The binder covered a mostly helical face of an AraC family transcriptional regulator from Listeriaceae. At one end, a proline and a phenylalanine formed a hydrophobic patch flanked by charged side chains. From there the surface ran across a short stretch of accessible backbone to a tyrosine and a neighboring loop. All structures and binding effects described here came from computation, not from experiment.

Target sequence: PKKEAATSSKTSGEHKEIKQAIRYIKKNIHRSITLEEVANHVYLSPFYLSKLFKNELNINFINYVNEQKMLYAKEQLEKSDWAVHTIAKNLGFSRASYFCKVFKKEFKMTPKEYRDSLK

Starting binder sequence: MQEEARAEIMAIIGDFLDMMNEIRSQAQQSREQGDPNDRSIRQLMRMFEQAFAEFYRKLAEALRRQQQ

Predicted starting complex, target first:
Amino acid sequence: PKKEAATSSKTSGEHKEIKQAIRYIKKNIHRSITLEEVANHVYLSPFYLSKLFKNELNINFINYVNEQKMLYAKEQLEKSDWAVHTIAKNLGFSRASYFCKVFKKEFKMTPKEYRDSLK
Amino acid sequence: MQEEARAEIMAIIGDFLDMMNEIRSQAQQSREQGDPNDRSIRQLMRMFEQAFAEFYRKLAEALRRQQQ
């Protein structure tokens, strides 16, 4: 044995790549993010990065990104008076209707309902 | 020995199927967002090609080792 992440055991190298991927996602939360671009950033194939998200975080890549975006959206609903469609656009959602669908799935209410419940 | 080879092959197949599920999820999101352009299709095709190449390579290596 070499110190290599390609073996079936987890190593510090795998920990490094998942953390780098998460940091990249956070820095680029304002736009559409693909598995391919994140994999390229951390010098992995999309195949291997997808496996890392499943094995390390027990969630597929797309759902992870959407969850992170929904946390950001929740914060913006609390701290700003931006329109829902503006928040959606600033998170890379082409359609506000889809944004609202994802938000409701995560928080069990629409973005408008959430903001209304605060004040 | 035979059991180890079977387990390795099953893991390779499982990894391929997991990637197919990821591709399906991205296709679904693209459809839901109304983003049907050539770029999205080319990206999905590239992901599929990479996954299949990786699957084929790992399977071929596993089978080659079994013959030793």

The binder's first helix lay along this face, and its second helped cover the hydrophobic end. Every substitution was made in the binder, and each variant was compared with the current lead, initially the starting design.

## Trial 1: A51P

A51, in the binder's second helix, rested against target F47. With A51P, predicted binding fell below that of the starting design. The variant could not be placed reliably on the target. Proline lacks a backbone amide hydrogen and probably distorted the helix.

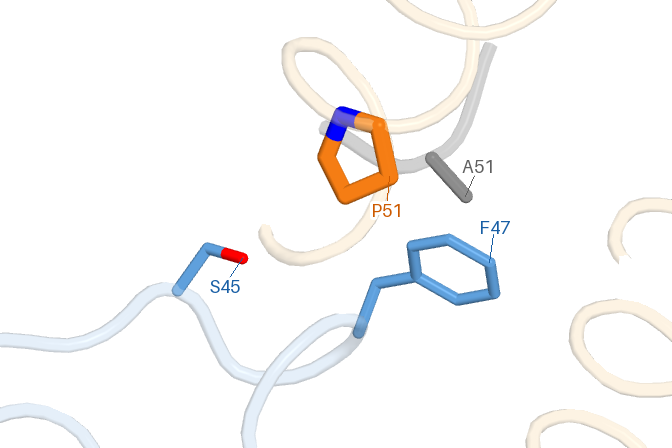
A51P beside target S45 and F47, with the old side chain gray, the new one orange and target residues blue. Each close-up shows one of several predicted models, with close polar atoms joined by dashes; some don't hold up in repeat predictions, and the text doesn't count them.

## Trial 2: Q43S

Q43, also in the second helix, lay against target T34 and hydrogen-bonded to T34 and E36. The modelled interaction gained strength with Q43S, which became the current lead. Serine kept only the bond to E36. A short side chain may have supplied it with less loss of flexibility.

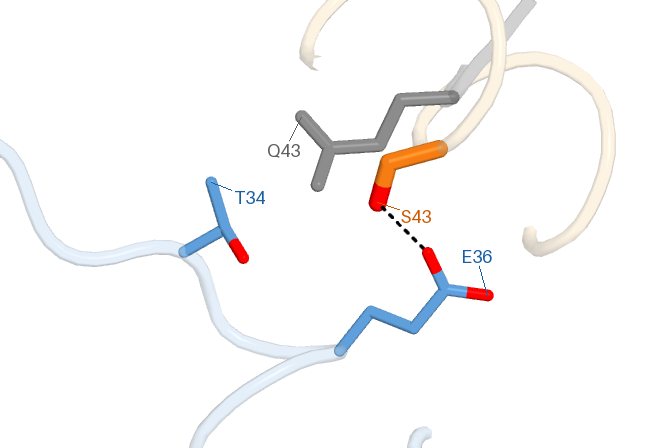
Q43S near target T34 and E36.

## Trial 3: R39F and R46M

In the second helix, R39 formed a salt bridge with target E37 while sitting near the like-charged target R31, and R46 paired with target E36. The double variant's predicted affinity was lower than the lead's. No dependable binding arrangement emerged. Removing both salt bridges was a plausible cause, though neither substitution was tested alone.

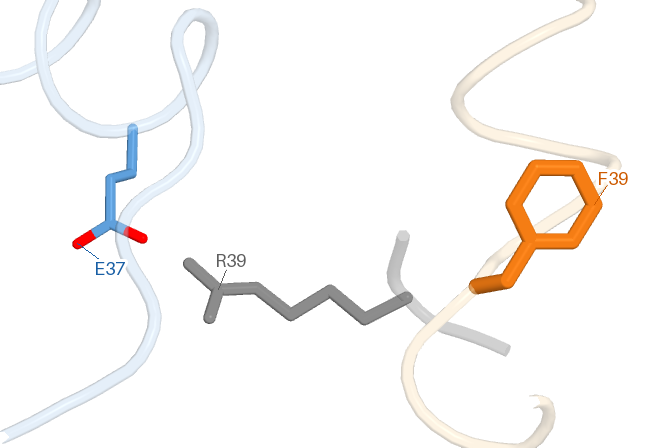
R39F near target E37, with the variant overlaid on the earlier design's pose.

## Trial 4: D18N

D18, in the first helix, made a salt bridge with target K54. D18N raised computed binding and was carried forward. Asparagine still lay against K54 and added a hydrogen bond to target S50. Its amide can both donate and accept hydrogen bonds, which may have been worth more here than an exposed ion pair.

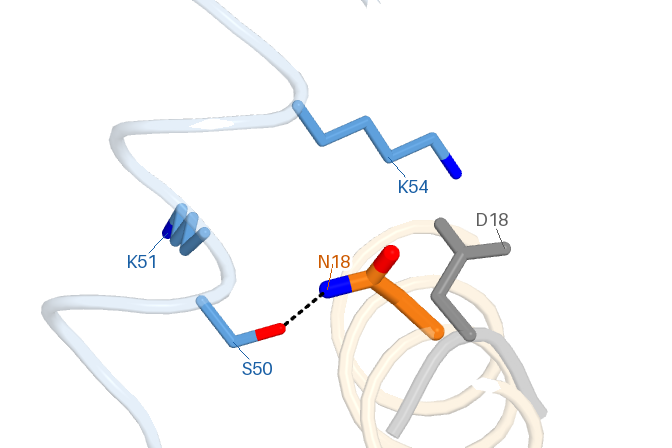
D18N among target S50, K51 and K54.

## Trial 5: F16V

F16, in the first helix, had no consistent contact with the target. The F16V variant's interaction was predicted to lose strength against the current lead. Valine grazed target F47, and binder R46 and Q50 settled against target E36 and P46, so the contacts did not explain the decline. The ring may have supported the binder's own fold.

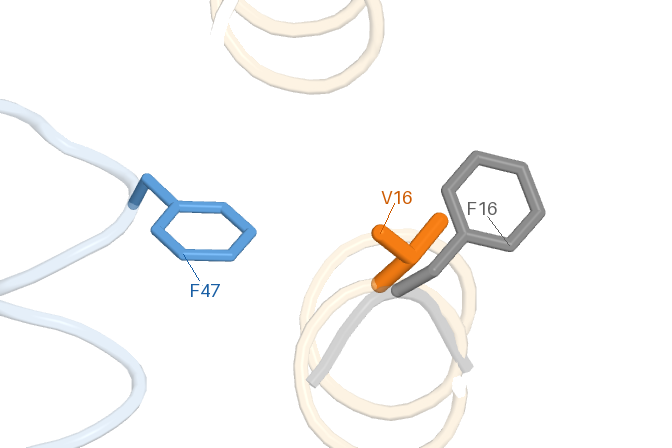
F16V beside target F47.

## Trial 6: Q29H

Q29, farther along the first helix, hydrogen-bonded to target N66 and leaned on Y98. The Q29H variant's expected affinity was about the same as the lead's, so glutamine stayed. Histidine touched target I62 and Y98 and hydrogen-bonded to Y98, while binder S25 lost contact with I62. The gains and losses apparently balanced.

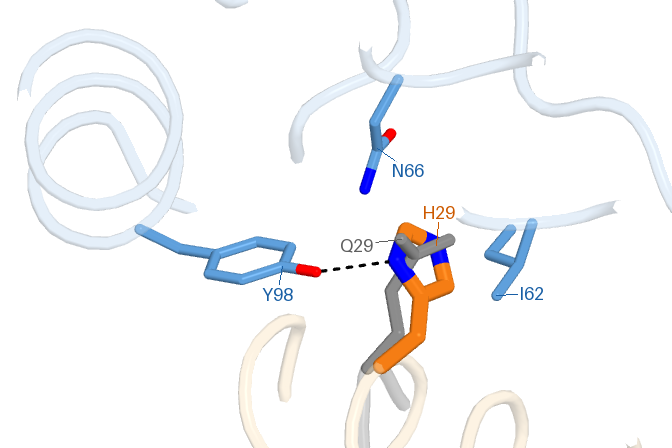
Q29H among target I62, N66 and Y98.

## Trial 7: K58Q

K58, in the second helix, only brushed target F47. With K58Q, predicted binding rose, giving a new lead. Glutamine made faint contact with target F47 and Y48, and binder S25 left I62, neither an obvious improvement. In the starting design K58 had sat near target K51, so relief of charge repulsion was a possible reason.

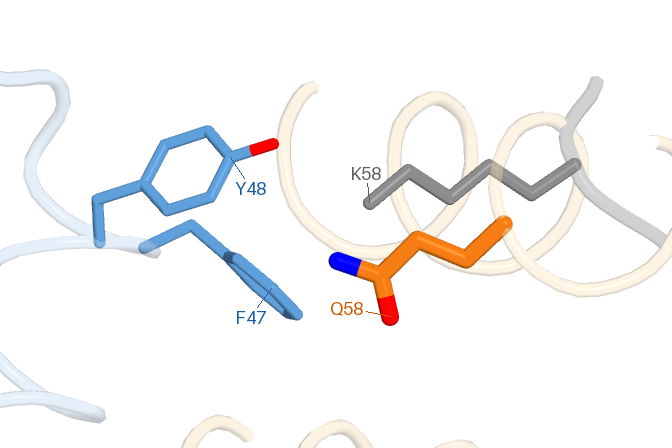
K58Q near target F47 and Y48.

## Trial 8: D15Q

D15, in the first helix, lay against target K51 and formed a salt bridge with it. The modelled interaction weakened with D15Q. Glutamine still touched K51 but offered no opposing charge, suggesting that this ion pair mattered, even though the one at position 18 had been replaceable.

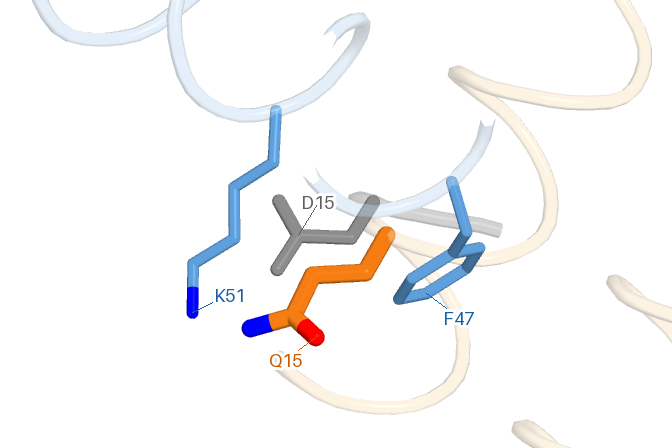
D15Q beside target F47 and K51.

## Trial 9: Q58M

The lead's Q58 just reached target F47 and Y48. Predicted affinity was essentially unchanged with Q58M, and the lead stood. Methionine met F47 more fully, while binder Q33 lost a backbone hydrogen bond to target R95. Two different neutral residues thus performed alike, consistent with removal of the charge having been what helped.

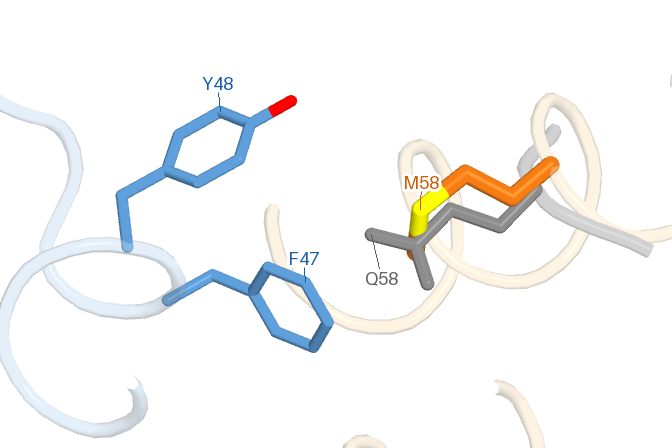
Q58M near target F47 and Y48.

## Trial 10: E54M

E54, in the second helix, lay across target F47 and Y48 and hydrogen-bonded to Y48. E54M sent computed binding down relative to the lead. Methionine retained only the F47 contact. The aromatic patch seemed to favor a polar partner at its rim, where a carboxylate could meet the tyrosine hydroxyl.

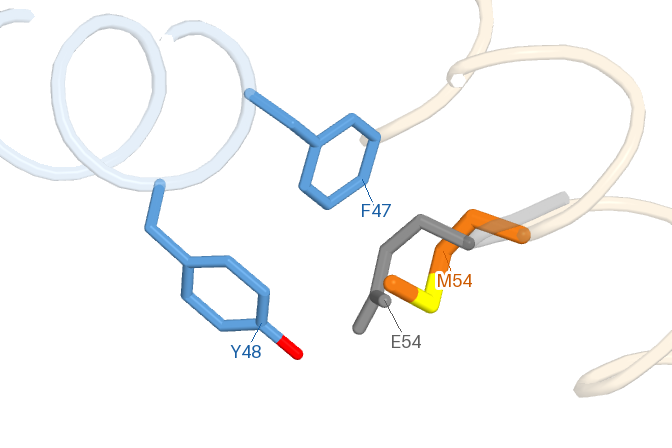
E54M against target F47 and Y48.

## Trial 11: Q29A, Q50L and Q58N

Binder Q29 now touched target I62 and Y98 and hydrogen-bonded to N66 and Y98. In the second helix, Q50 skimmed target P46, and Q58 skimmed F47 and Y48. The triple variant's predicted interaction lost a great deal of strength.

Alanine made no hydrogen bonds and scarcely reached I62 and Y98, leucine settled on P46, and asparagine held no lasting contact. Binder Q26 gained contacts with target T34 and L35, while Q33 lost some of its hold on the loop at target S94 and R95. Stripping Q29's bonds was a likely contributor, but the three effects could not be separated.

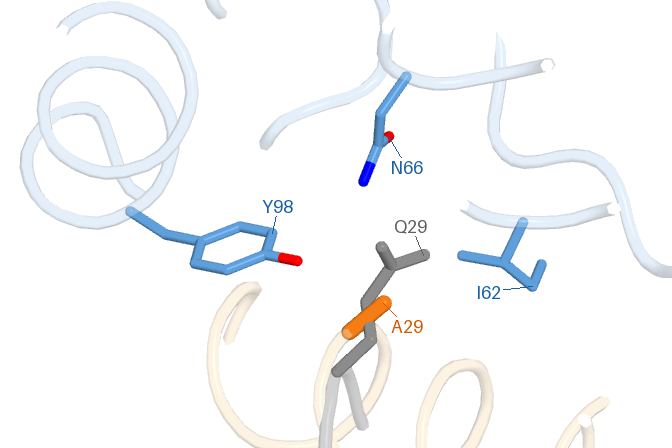
Q29A with target I62, N66 and Y98.

## Trial 12: N21H

N21, in the first helix, made glancing contact with target N60. The N21H variant's expected affinity matched the lead's, and it was not kept. Histidine rested on N60 and hydrogen-bonded to it, but an exposed bond may gain little over the bonds to water that it replaces.

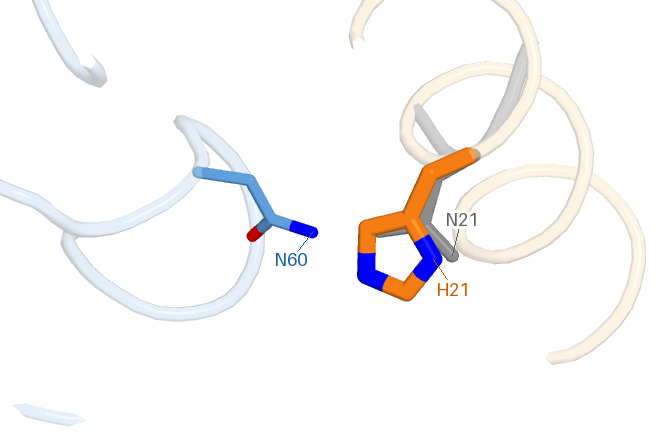
N21H beside target N60.

## Trial 13: D15W

D15W replaced the aspartate paired with target K51. Predicted binding dropped far below the current lead's. Tryptophan spread over target F47, K51, K54 and N55, but the salt bridge was gone, and binder N18 and E22 lost their contacts with K54 and L35, respectively. Its bulk probably disturbed the helix's seating, adding to the cost of the missing charge.

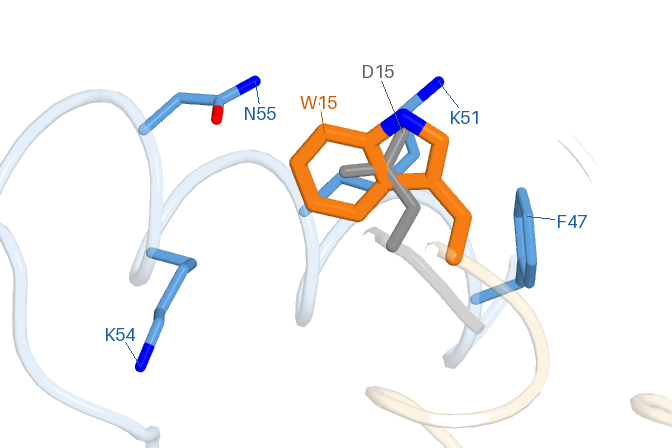
D15W among target F47, K51, K54 and N55.

## Trial 14: M19F and S30F

In the first helix, M19 sat against target L35, P46 and F47, while S30 had no persistent target contact. Together the substitutions strengthened the modelled interaction, and both entered the lead.

F19 covered target P46, F47 and S50, whereas F30 only grazed T34. Binder S25 regained I62, Q33 traded close packing for more hydrogen bonding with S94, and Q29 lost its bond to Y98. A ring suits a proline and phenylalanine patch, making F19 the likelier contributor, although it was not tested alone.

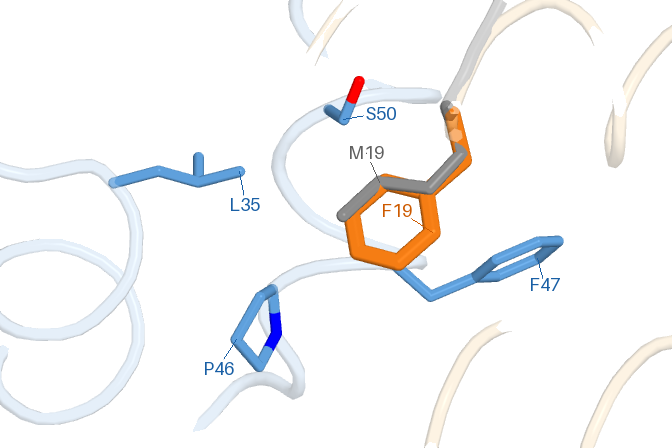
M19F against target L35, P46, F47 and S50.

## Trial 15: Q33F, D35N and R46K

Q33, at the end of the first helix, touched target F93 and Y98 and hydrogen-bonded to S94. D35, in the binder's loop, had no stable contact, and R46 paired with target E36. This variant's predicted affinity was much lower than the lead's.

Phenylalanine kept the aromatic contacts, but only its backbone could bond to S94. N35 gained a hydrogen bond to target R95, K46 failed to hold E36, and binder M47 left P46. The lost polar links at either position 33 or 46 could have been responsible.

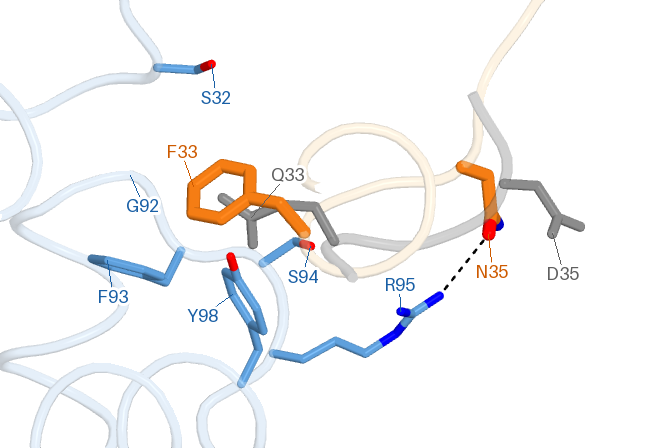
Q33F and D35N near target S32, G92, F93, S94, R95 and Y98.

## Trial 16: N21A, E22D and D38E

Binder N21 lightly touched target N60, and D38, in the second helix, made no regular contact. E22, midway along the first helix, sat among target L35, S50, N60 and F61, hydrogen-bonding to S50 and the backbone of F61 and I62. Computed binding was flat with the three substitutions, so none was kept.

Aspartate preserved those hydrogen bonds, which probably explained the tolerance, while A21 and E38 contributed little contact. Binder N18, F19 and Q26 gained contacts, but Q29 lost N66 and Y98, and E32 lost its salt bridge with target K101.

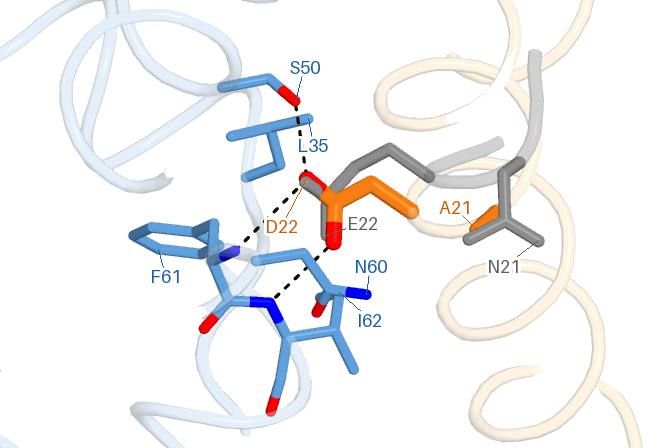
E22D and N21A near target L35, S50, N60, F61 and I62.

## Trial 17: R31V

The binder's R31, late in the first helix, did not steadily engage the target. With R31V, the predicted interaction lost strength. Valine brushed target R95, and binder Q29 lost its hydrogen bond to N66. Valine is a poorer helix former than arginine and may have unsettled this segment.

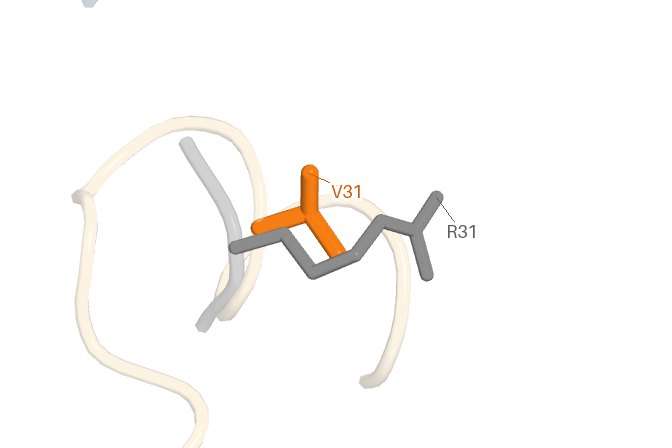
R31V, with no target residue close enough to be drawn.

## Trial 18: M20V, D35E and Q50L

Neither M20 in the first helix nor D35 in the loop maintained a target contact. Q50 now lay on target P46 and F47 and hydrogen-bonded to the F47 backbone. The variant's expected affinity was higher, and it became the current lead.

V20 and E35 remained out of contact, while leucine covered P46 and F47 without the hydrogen bond. A nonpolar side chain plausibly suited that patch. However, Q50L had also appeared in the much poorer variant of trial 11, and its own effect was never isolated.

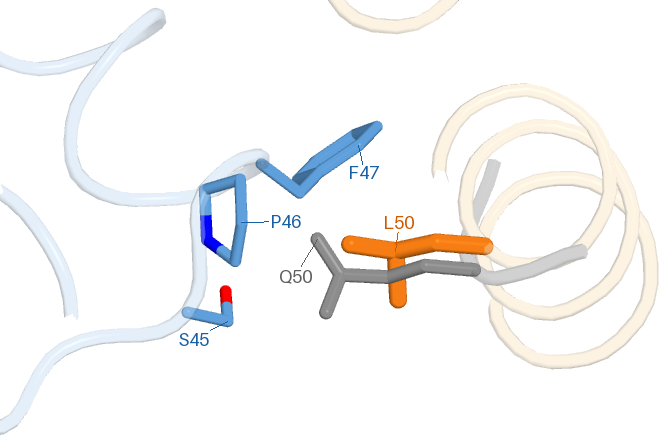
Q50L near target S45, P46 and F47.

## Trial 19: D15V and F16V

Binder D15 touched target F47 and formed its salt bridge with K51, while F16 just reached F47. With both replaced by valine, predicted binding went down. Both valines contacted F47 and V15 still touched K51, but the salt bridge disappeared, as did binder S25's hydrogen bond to N60. Either substitution could have hurt, since earlier changes at each position had also fared worse.

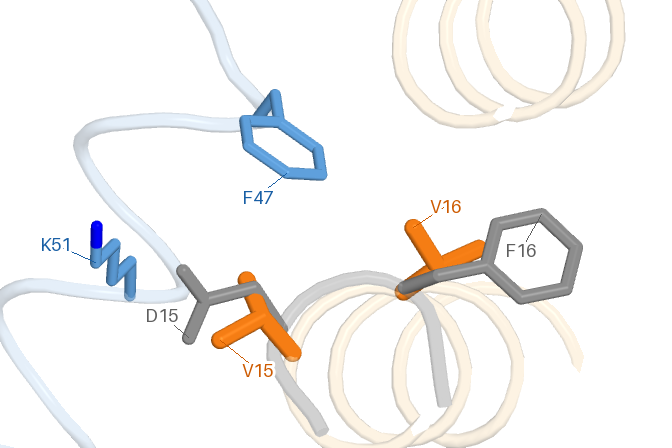
D15V and F16V beside target F47 and K51.

## What the predictions favored

The best design came from trial 18 and carried D18N, M19F, M20V, S30F, D35E, Q43S, Q50L and K58Q. Its predicted binding was far better than the starting design's, and its interface was modelled with confidence.

Final binder sequence: MQEEARAEIMAIIGDFLNFVNEIRSQAQQFREQGEPNDRSIRSLMRMFELAFAEFYRQLAEALRRQQQ

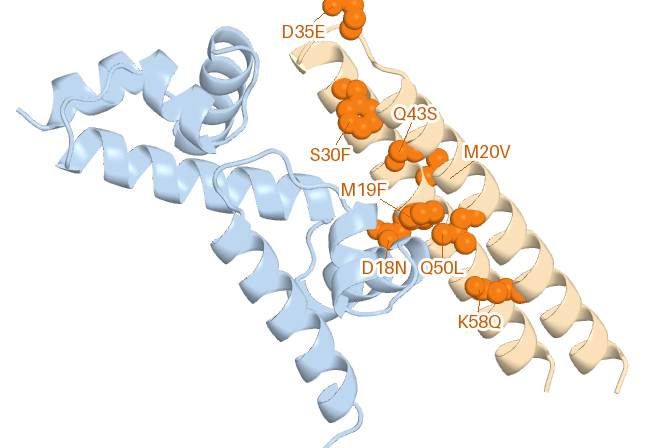
The final complex, with the target pale blue, the binder pale orange and side chains that differ from the start as orange spheres.

The predictions favored nonpolar cover for target P46 and F47, supplied by binder F19, M47 and L50, with polar residues around it. These were an aspartate at 15 for target K51, an amide at 18 for S50, a glutamate at 54 beside F47, a serine at 43 for E36, and a neutral residue at 58. R46 also paired with E36, although it was only ever changed alongside other positions.

Farther along, the favored designs held a carboxylate at 22 against target S50 and the F61 and I62 backbone. They also kept a hydrogen-bonding side chain at 29 near N66 and Y98, E32 opposite K101, and Q33 at the S94 loop.

The changes to avoid, by these predictions, were proline at 51, valine at 16 or 31, and hydrophobic replacements for polar partners, above all a bulky ring at 15. Extra contact alone did not reliably improve predicted binding, particularly when it cost a well-placed salt bridge or hydrogen bond.